Interviewer: An aspartate sits in a loop just ahead of a strand in our target, a bacterial response regulator. Here are the sequences, with the nanobody binder numbered sequentially along its chain.

Target: MAPKVLIVEDTPLNMELAKDILEVAGFEVLAAVDAAQCFAILADHRPDLILMDVQLPGKDGLQITRELRANPETQDLTIVAMTAYAMVEDERRIKEAGCDGYLTKPIQTRMLAKQVASLLNRKREGASRVPEQDGRAS

Starting binder: EVQLVESGGGLVQAGESLRLSCAASGSLSDVLRIGWYRQPPGKQREGVAAIMSSGSTNYAESVKGRFAISKANAKNTVYLQMNSLRPEDTAVYYCKVNLWESAYWGQGTQVTVSS

Computed backbone of the complex, before any changes:
């Protein structure tokens, strides 16, 4: 089962670059260019991780994140911001919106797949430590 | 690292109430959200209720009006008040805490609702 990543990005070059890198690395990729496409995809799919561009025209990525967190069907999705800005105030806004982490733009082509895999593993590792109290049955 | 311990589960009859507790052992200063989840027998784990760092709450449709999530900040404890219990609420209940770049689960507490 390939890990599934939803990329929300309005810039075609950034989208195609991220998509190409992740697909070569063995991820299944879903692509949305705006909030409407993002919500439409989530109606039919459950990604393991969302790469959410913060700076989208119209409804920005932090607002999309807040809406996803307010919806019980999507509130537990792993959401990782993509941002051109990594100042302390930007990190605070990303956390307050409910993101689980962030990646900086421009996309580092050598590192993207490793960064995504690391974020997936850290979320899964933390999530599985205690529910495996009954792991003696597995 | 945060350790979570659920308590308050047990066997009850339909229509009765239980209050689950989730006590955290570590600092929750960076907590993004806290939730209750359940795994019914032979089914996948599902979300039940969540409380955000803002204080906003959400609930699965199947429990709205019957369950209430709350927290006691001074005790690093989150509660799930479960009223009007039904046999389909039978499950292992887990709490989960989401932090920056990590998440932690409790070990679970069994709730069994007999008809």
């Amino acid at each position: 089962m390939a890990p599934k990543v939803l990329i929300v990005e309005d810039t075609p070059l950034n989208m195609e670059l991220a998509k190409d890198i992740l697909e070569v690395a063995g991820f299944e990729v879903l692509a949305a260019v705006d909030a409407a496409q993002c919500f439409a995809i989530l109606a039919d799919h459950r990604p393991d991780l969302i790469l959410m561009d913060v700076q989208l025209p119209g409804k920005d990525g932090l607002q999309i994140t807040r809406e996803l967190r307010a919806n019980p069907e999507t509130q537990d999705l792993t959401i990782v911001a993509m941002t051109a800005y990594a100042m302390v105030e930007d990190e605070r806004r990303i956390k307050e919106a409910g993101c689980d982490g962030y990646l900086t733009k421009p996309i580092q082509t050598r590192m993207l797949a490793k960064q995504v895999a690391s974020l997936l593993n850290r979320k899964r590792e933390g999530a599985s430590r205690v529910p495996e109290q009954d792991g003696r049955a597995s | 690292e945060v350790q979570l311990v659920e308590s308050g589960g047990g066997l009850v009859q339909a229509g009765e109430s239980l209050r689950l507790s989730c006590a955290a052992s570590g600092s929750l200063s960076d907590v993004l959200r806290i939730g209750w989840y359940r795994q019914p027998p032979g089914k996948q784990r599902e979300g039940v209720a969540a409380i955000m760092s803002s204080g906003s709450t959400n609930y699965a449709e199947s429990v709205k009006g019957r369950f209430a999530i709350s927290k006691a900040n001074a005790k690093n404890t989150v509660y799930l008040q479960m009223n009007s219990l039904r046999p389909e609420d039978t499950a292992v209940y887990y709490c989960k805490v989401n932090l920056w770049e990590s998440a932690y689960w409790g070990q679970g507490t069994q709730v069994t609702v007999s008809s």

How do they meet?

Designer: All structures and binding effects here are computed, not measured. That aspartate, target Asp100, forms a salt bridge with binder Arg33 and a backbone hydrogen bond with binder Glu101. Binder Trp100 lies against it and target Ile94, Lys95, Gly101 and Tyr102, while binder Lys96 pairs with target Asp76. Each trial alters the best binder so far, called the reference.

Interviewer: Tyr59Gln changes a CDR2 residue that grazes target Pro72. In which direction does it push predicted binding?

Designer: Nowhere much, so the reference stays. Glutamine is just as peripheral, and losing binder contacts with target Ala127 and Pro131 elsewhere seems to cost little.

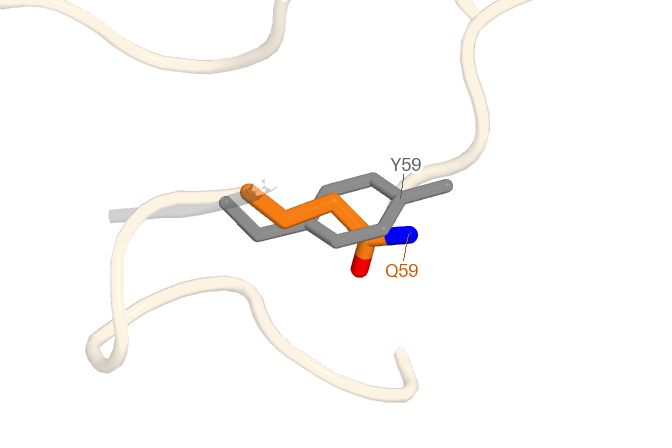
Tyr59Gln, with no target residue near enough to draw; close-ups show old side chains gray, new ones orange and target residues blue. Each close-up shows one of several predicted models, with close polar atoms joined by dashes; a bond that most other predictions lack is treated as absent in the text.

Interviewer: Binder Leu32, in CDR1, rests on target Lys95, and Asn98, in CDR3, skims target Asp76, Asp100 and Lys123. Does Leu32Arg + Asn98Ile weaken the interaction?

Designer: Yes, greatly, in the prediction, and no reliable pose emerges. Arginine might be repelled by Lys95, but either swap could be responsible.

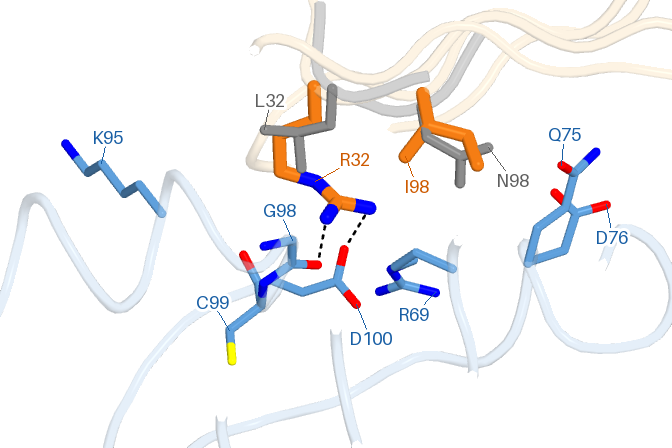
Leu32Arg + Asn98Ile near target Asp76, Lys95 and Asp100.

Interviewer: In CDR3, binder Ser102 hydrogen-bonds through its backbone to target Lys123. Does Ser102Phe disrupt association?

Designer: Yes, predicted association plainly suffers, and the pose becomes uncertain. A large hydrophobic ring may fit poorly beside this charged stretch.

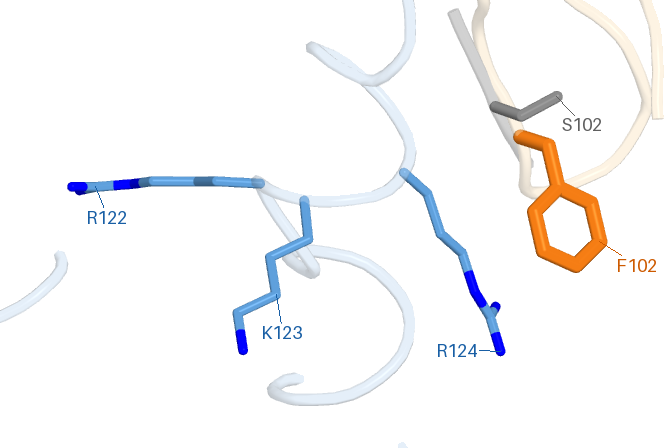
Ser102Phe beside target Arg122, Lys123 and Arg124.

Interviewer: Besides its salt bridge, binder Arg33 in CDR1 lies against target Arg69 and bonds to the backbones of target Gln75 and Gly98. Binder Glu101, in CDR3, also touches target Leu119. Would you say Arg33Tyr + Glu101Leu pushes affinity up or down?

Designer: Down, by the prediction, with no dependable pose. I suspect the loss of arginine's polar network, though the pair can't establish that.

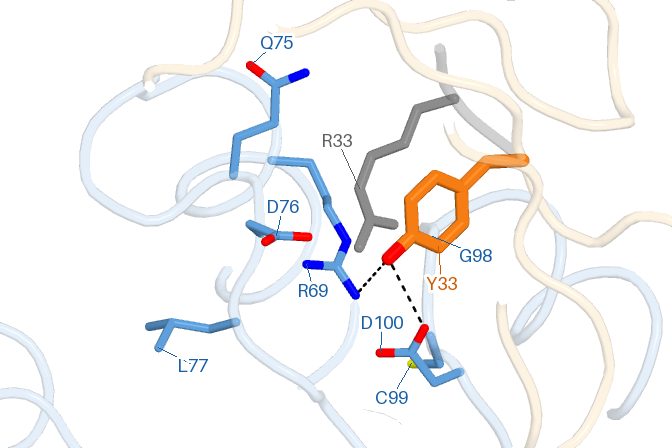
Arg33Tyr with target Arg69, Gln75, Gly98 and Asp100.

Interviewer: Leu32Tyr + Ala103Gln replaces the leucine on target Lys95 and a CDR3 alanine whose backbone bonds to target Ala127. Is this a stronger or weaker binder?

Designer: Much weaker, as modelled, and it can't be placed confidently. Both side chains grow, so crowding is possible at either.

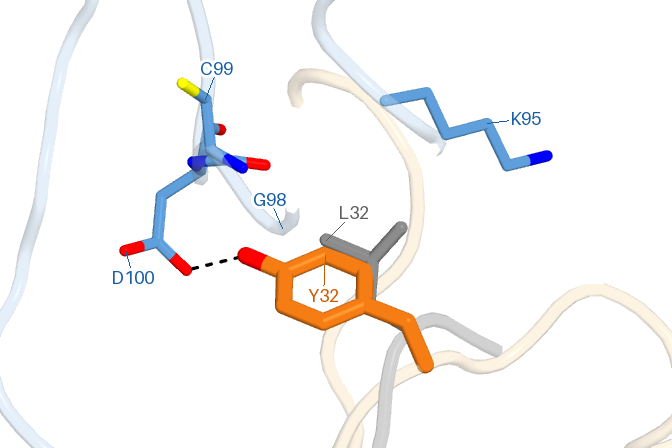
Leu32Tyr near target Lys95 and Asp100.

Interviewer: Ser102Asp revisits the serine bonded to target Lys123. Which way does binding move?

Designer: Predicted binding stays put. Aspartate keeps the backbone bond and adds a salt bridge to target Arg122, while binder Trp105 leaves target Ala127. The charge pair may only repay the cost of shedding water.

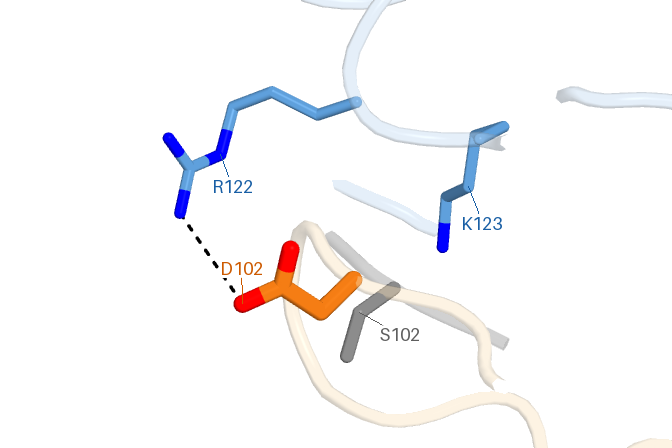
Ser102Asp with target Arg122 and Lys123.

Interviewer: Binder Asn58, in CDR2, bonds to target Arg69's backbone and leans on target Pro72. Does Asn58Gly + Ser102Asn, which also replaces that serine, weaken the interaction?

Designer: Yes, the computed interaction is plainly weaker, without a trustworthy pose. Glycine leaves no side chain to meet the target, which could matter, but its effect isn't isolated.

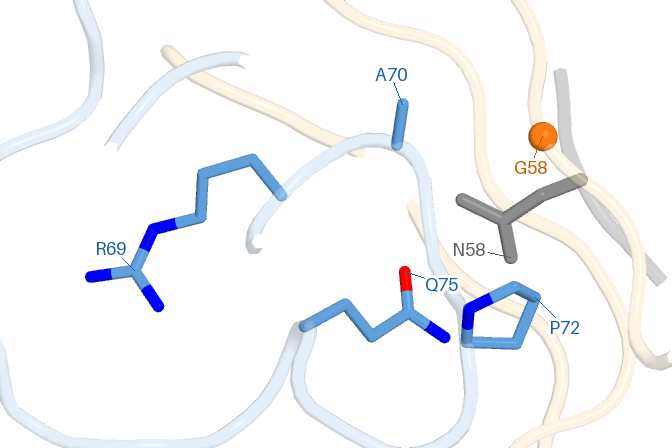
Asn58Gly near target Arg69, Ala70 and Pro72.

Interviewer: Does Leu32Tyr alone, at the contact with target Lys95, disrupt association?

Designer: Yes, severely, in the model, and again no pose is convincing. This swap could explain the earlier loss without Ala103Gln. Leucine probably fits against the lysine's hydrocarbon stem where longer side chains cannot.

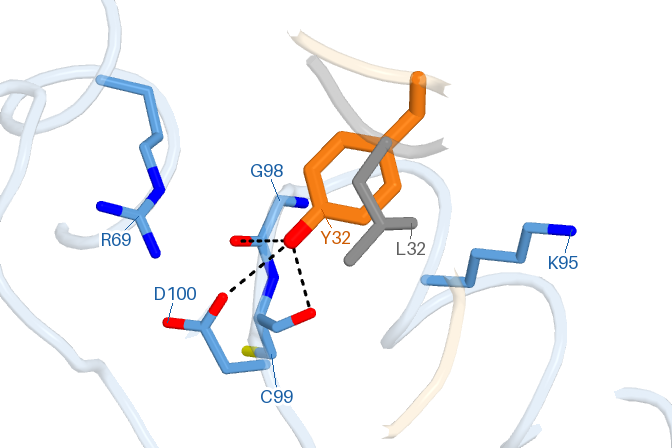
Leu32Tyr with target Arg69, Lys95 and Asp100.

Interviewer: Asn98Tyr replaces the asparagine that skims target Asp76, Asp100 and Lys123. Do you expect affinity to go up or down?

Designer: Plainly up, in the prediction, and this becomes the reference. Tyrosine packs against and hydrogen-bonds to target Asp76, while binder Tyr37 loses its bond there. The longer side chain apparently spans a gap that asparagine leaves open.

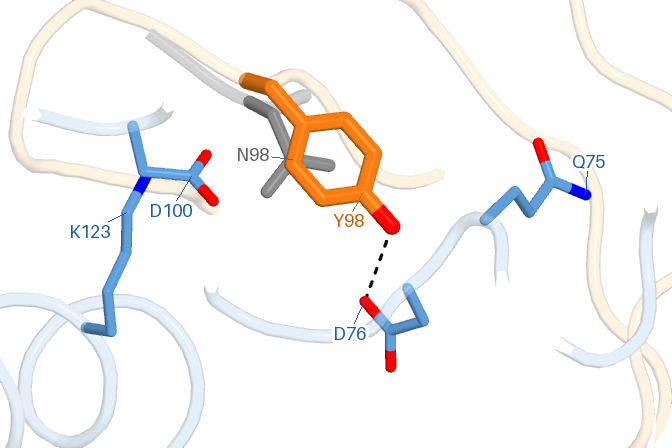
Asn98Tyr with target Gln75, Asp76, Asp100 and Lys123.

Interviewer: Tyr98Asn + Ala103Ser changes that tyrosine on target Asp76 and an alanine now only brushing target Lys123, Gly126 and Ala127. Stronger or weaker than the reference?

Designer: Far weaker, as computed. Serine bonds to the backbones of target Lys123 and Gly126, but asparagine hardly reaches Asp76. The reversal is the likelier cause, though the swaps come together.

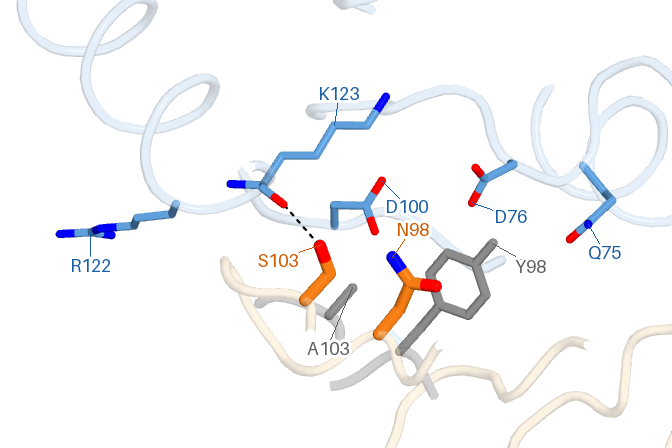
Tyr98Asn + Ala103Ser near target Asp76, Asp100 and Lys123.

Interviewer: Binder Asn58 bonds to target Arg69 and touches target Ala70 and Pro72; binder Glu101 meets target Asp100 and Leu119. Where does Asn58Phe + Glu101Tyr push binding?

Designer: Predicted binding clearly rises, and both swaps join the reference. Phenylalanine keeps only the Ala70 contact. Tyrosine retains glutamate's contacts, packs against target Gly101 and bonds to target Tyr102's backbone. A ring plausibly suits the surface around Leu119 better than a charge, but neither swap can claim the gain alone.

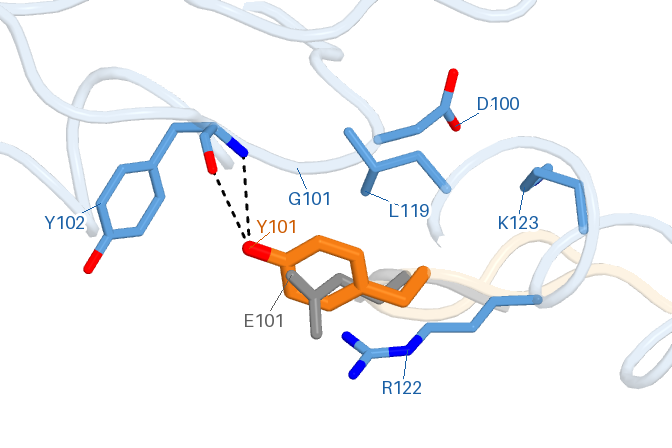
Glu101Tyr with target Asp100, Gly101, Tyr102 and Leu119.

Interviewer: Arg33Tyr alone replaces the arginine linking target Asp100, Gln75 and Gly98. Does it weaken the interaction?

Designer: Yes, the predicted loss is large, and the pose is unresolved. Tyrosine cannot form the salt bridge or donate as many hydrogen bonds, which probably outweighs easing any repulsion from target Arg69.

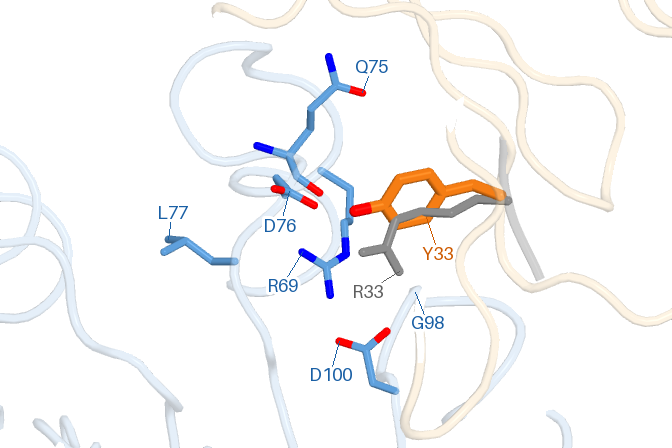
Arg33Tyr laid onto the reference pose, near target Arg69, Gln75, Gly98 and Asp100.

Interviewer: Binder Tyr101 lies between the target's strand and Leu119, and binder Ser102 now just grazes target Arg122. Does Tyr101Trp + Ser102Asn disrupt association?

Designer: No, modelled association is about the same, so the reference stands. Tryptophan spreads onto target Val80 and Leu103 and gains a backbone bond to Arg122, but loses the bond to target Tyr102. Asparagine stays marginal. These changes may offset one another.

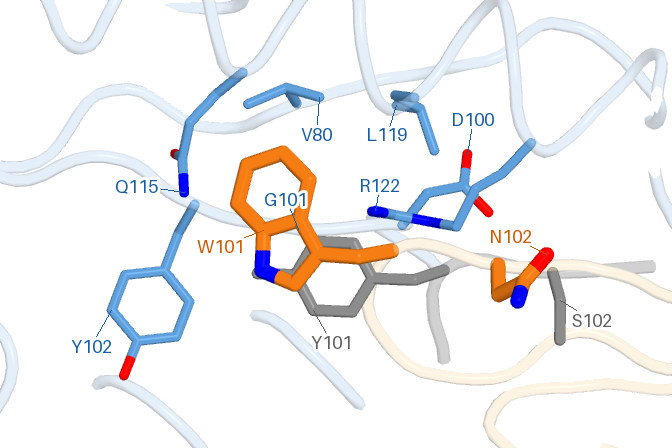
Tyr101Trp + Ser102Asn with target Val80, Tyr102, Leu119 and Arg122.

Interviewer: What is your view of Arg33Trp, again replacing the salt-bridge partner of target Asp100: affinity up or down?

Designer: Sharply down, in the prediction, with no credible pose. As with tyrosine, aromatic bulk seems no substitute for arginine's charge and hydrogen bonds.

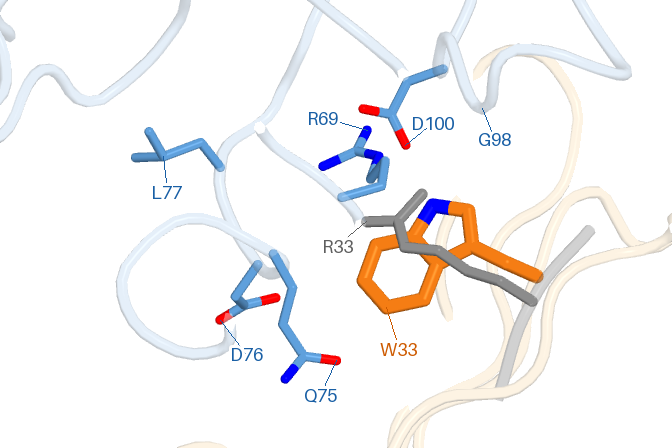
Arg33Trp near target Arg69, Gln75, Gly98 and Asp100.

Interviewer: Binder Ser53, in CDR2, and Leu99, in CDR3, lightly touch target Glu96 and Asp100, respectively. Is Ser53Thr + Leu99Ile stronger or weaker?

Designer: Plainly weaker, as predicted. Threonine makes no lasting contact, isoleucine remains marginal, and binder Tyr101 loses its bond to target Tyr102. Both new side chains branch near the backbone and might shift the loops, but the contacts don't settle the cause.

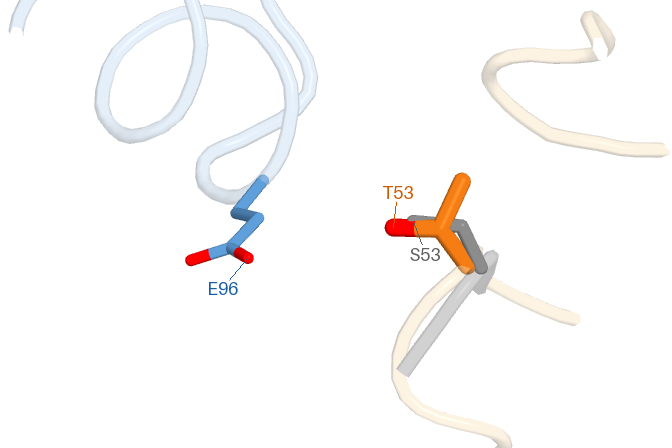
Ser53Thr near target Glu96.

Interviewer: Binder Tyr104, in CDR3, rests on target Gly126. In which direction does Tyr104Phe push binding?

Designer: Neither, in the calculation, and tyrosine stays. Phenylalanine makes the same contact, suggesting the hydroxyl is dispensable.

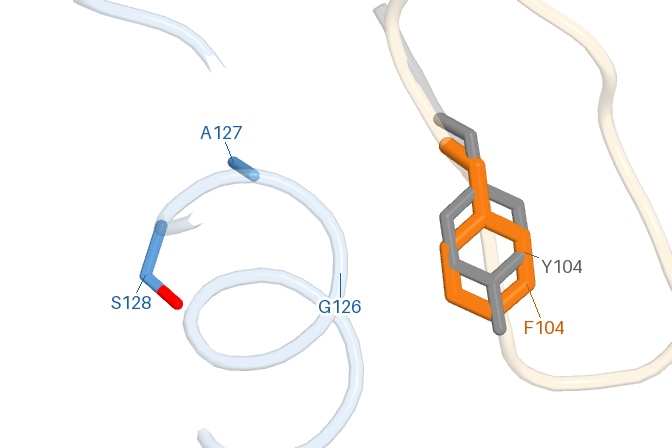
Tyr104Phe with target Gly126, Ala127 and Ser128.

Interviewer: Tyr98Asn by itself changes the residue hydrogen-bonded to target Asp76. Does it weaken the interaction?

Designer: Yes, by a wide predicted margin. Asparagine loses that bond and merely brushes target Asp100, and binder Ala60 slips off target Pro72. This isolates the tyrosine's contribution, which probably comes from its reach.

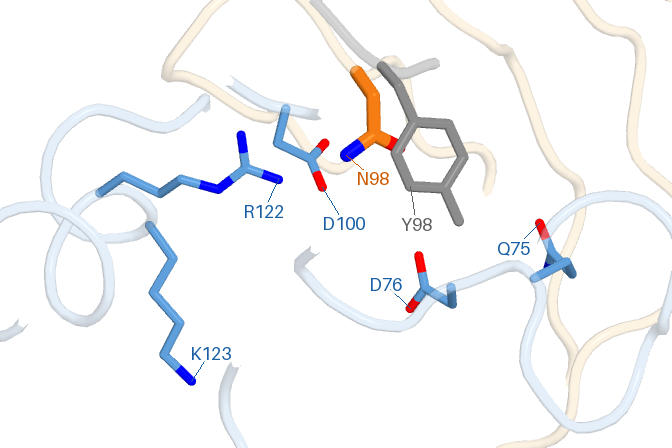
Tyr98Asn near target Gln75, Asp76 and Asp100.

Interviewer: Binder Phe58 sits on target Ala70, and binder Tyr101 bonds to target Asp100 and Tyr102 beside Leu119. Does Phe58Asn + Tyr101Phe disrupt association?

Designer: Yes, computed association plainly declines. Asparagine regains its contacts with target Arg69 and Pro72, while the new phenylalanine packs along the strand without bonding to Tyr102. Binder Trp100 also leaves target Glu91. The missing hydroxyl may matter, but so may the missing ring at binder position 58.

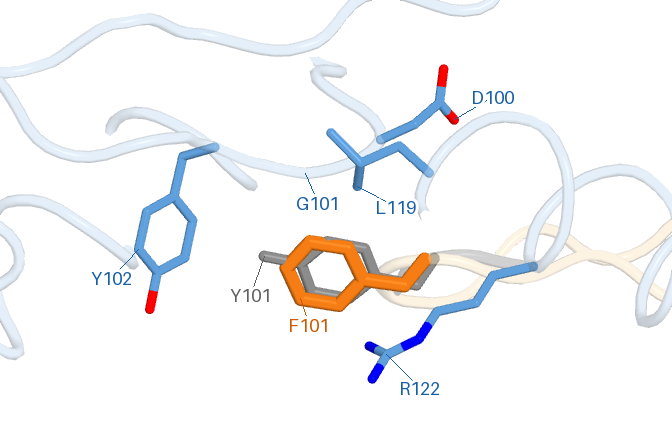
Tyr101Phe with target Asp100, Gly101, Tyr102 and Leu119.

Interviewer: Which design comes out best overall?

Designer: The one carrying Asn58Phe + Asn98Tyr + Glu101Tyr. It is predicted to bind far better than the start, though its modelled interface is only moderately certain.

Final binder: EVQLVESGGGLVQAGESLRLSCAASGSLSDVLRIGWYRQPPGKQREGVAAIMSSGSTFYAESVKGRFAISKANAKNTVYLQMNSLRPEDTAVYYCKVYLWYSAYWGQGTQVTVSS

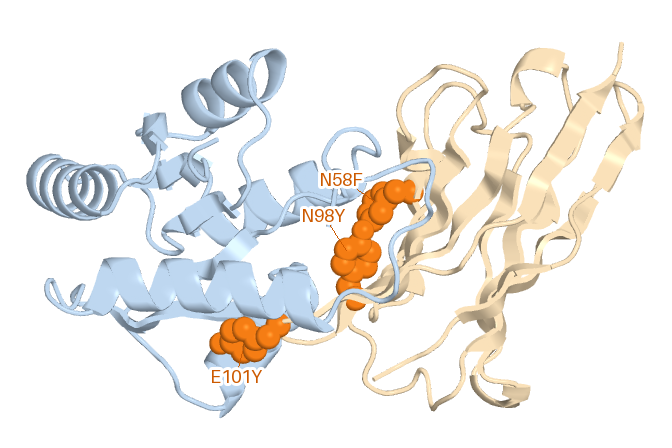
The final complex, with the target pale blue, the binder pale orange and side chains changed from the start as orange spheres.

Interviewer: So what does this target want from a binder?

Designer: The predictions favor a polar core flanked by packing. Keep arginine at binder position 33 for target Asp100 and the nearby backbone, leucine at 32 against target Lys95, and tyrosine at 98 to reach target Asp76. Binder Trp100 and Lys96 also carry the modelled interface, though no swap probes them.

At binder position 101, they favor a ring that can donate a hydrogen bond, lying between the target's strand and Leu119, together with phenylalanine at 58 on target Ala70; that evidence comes only from paired swaps. Binder positions 59 and 104 look tolerant, and 102 accepts aspartate without gain. Avoid aromatics at 33, tyrosine at 32, phenylalanine at 102, asparagine at 98, and threonine at 53 combined with isoleucine at 99.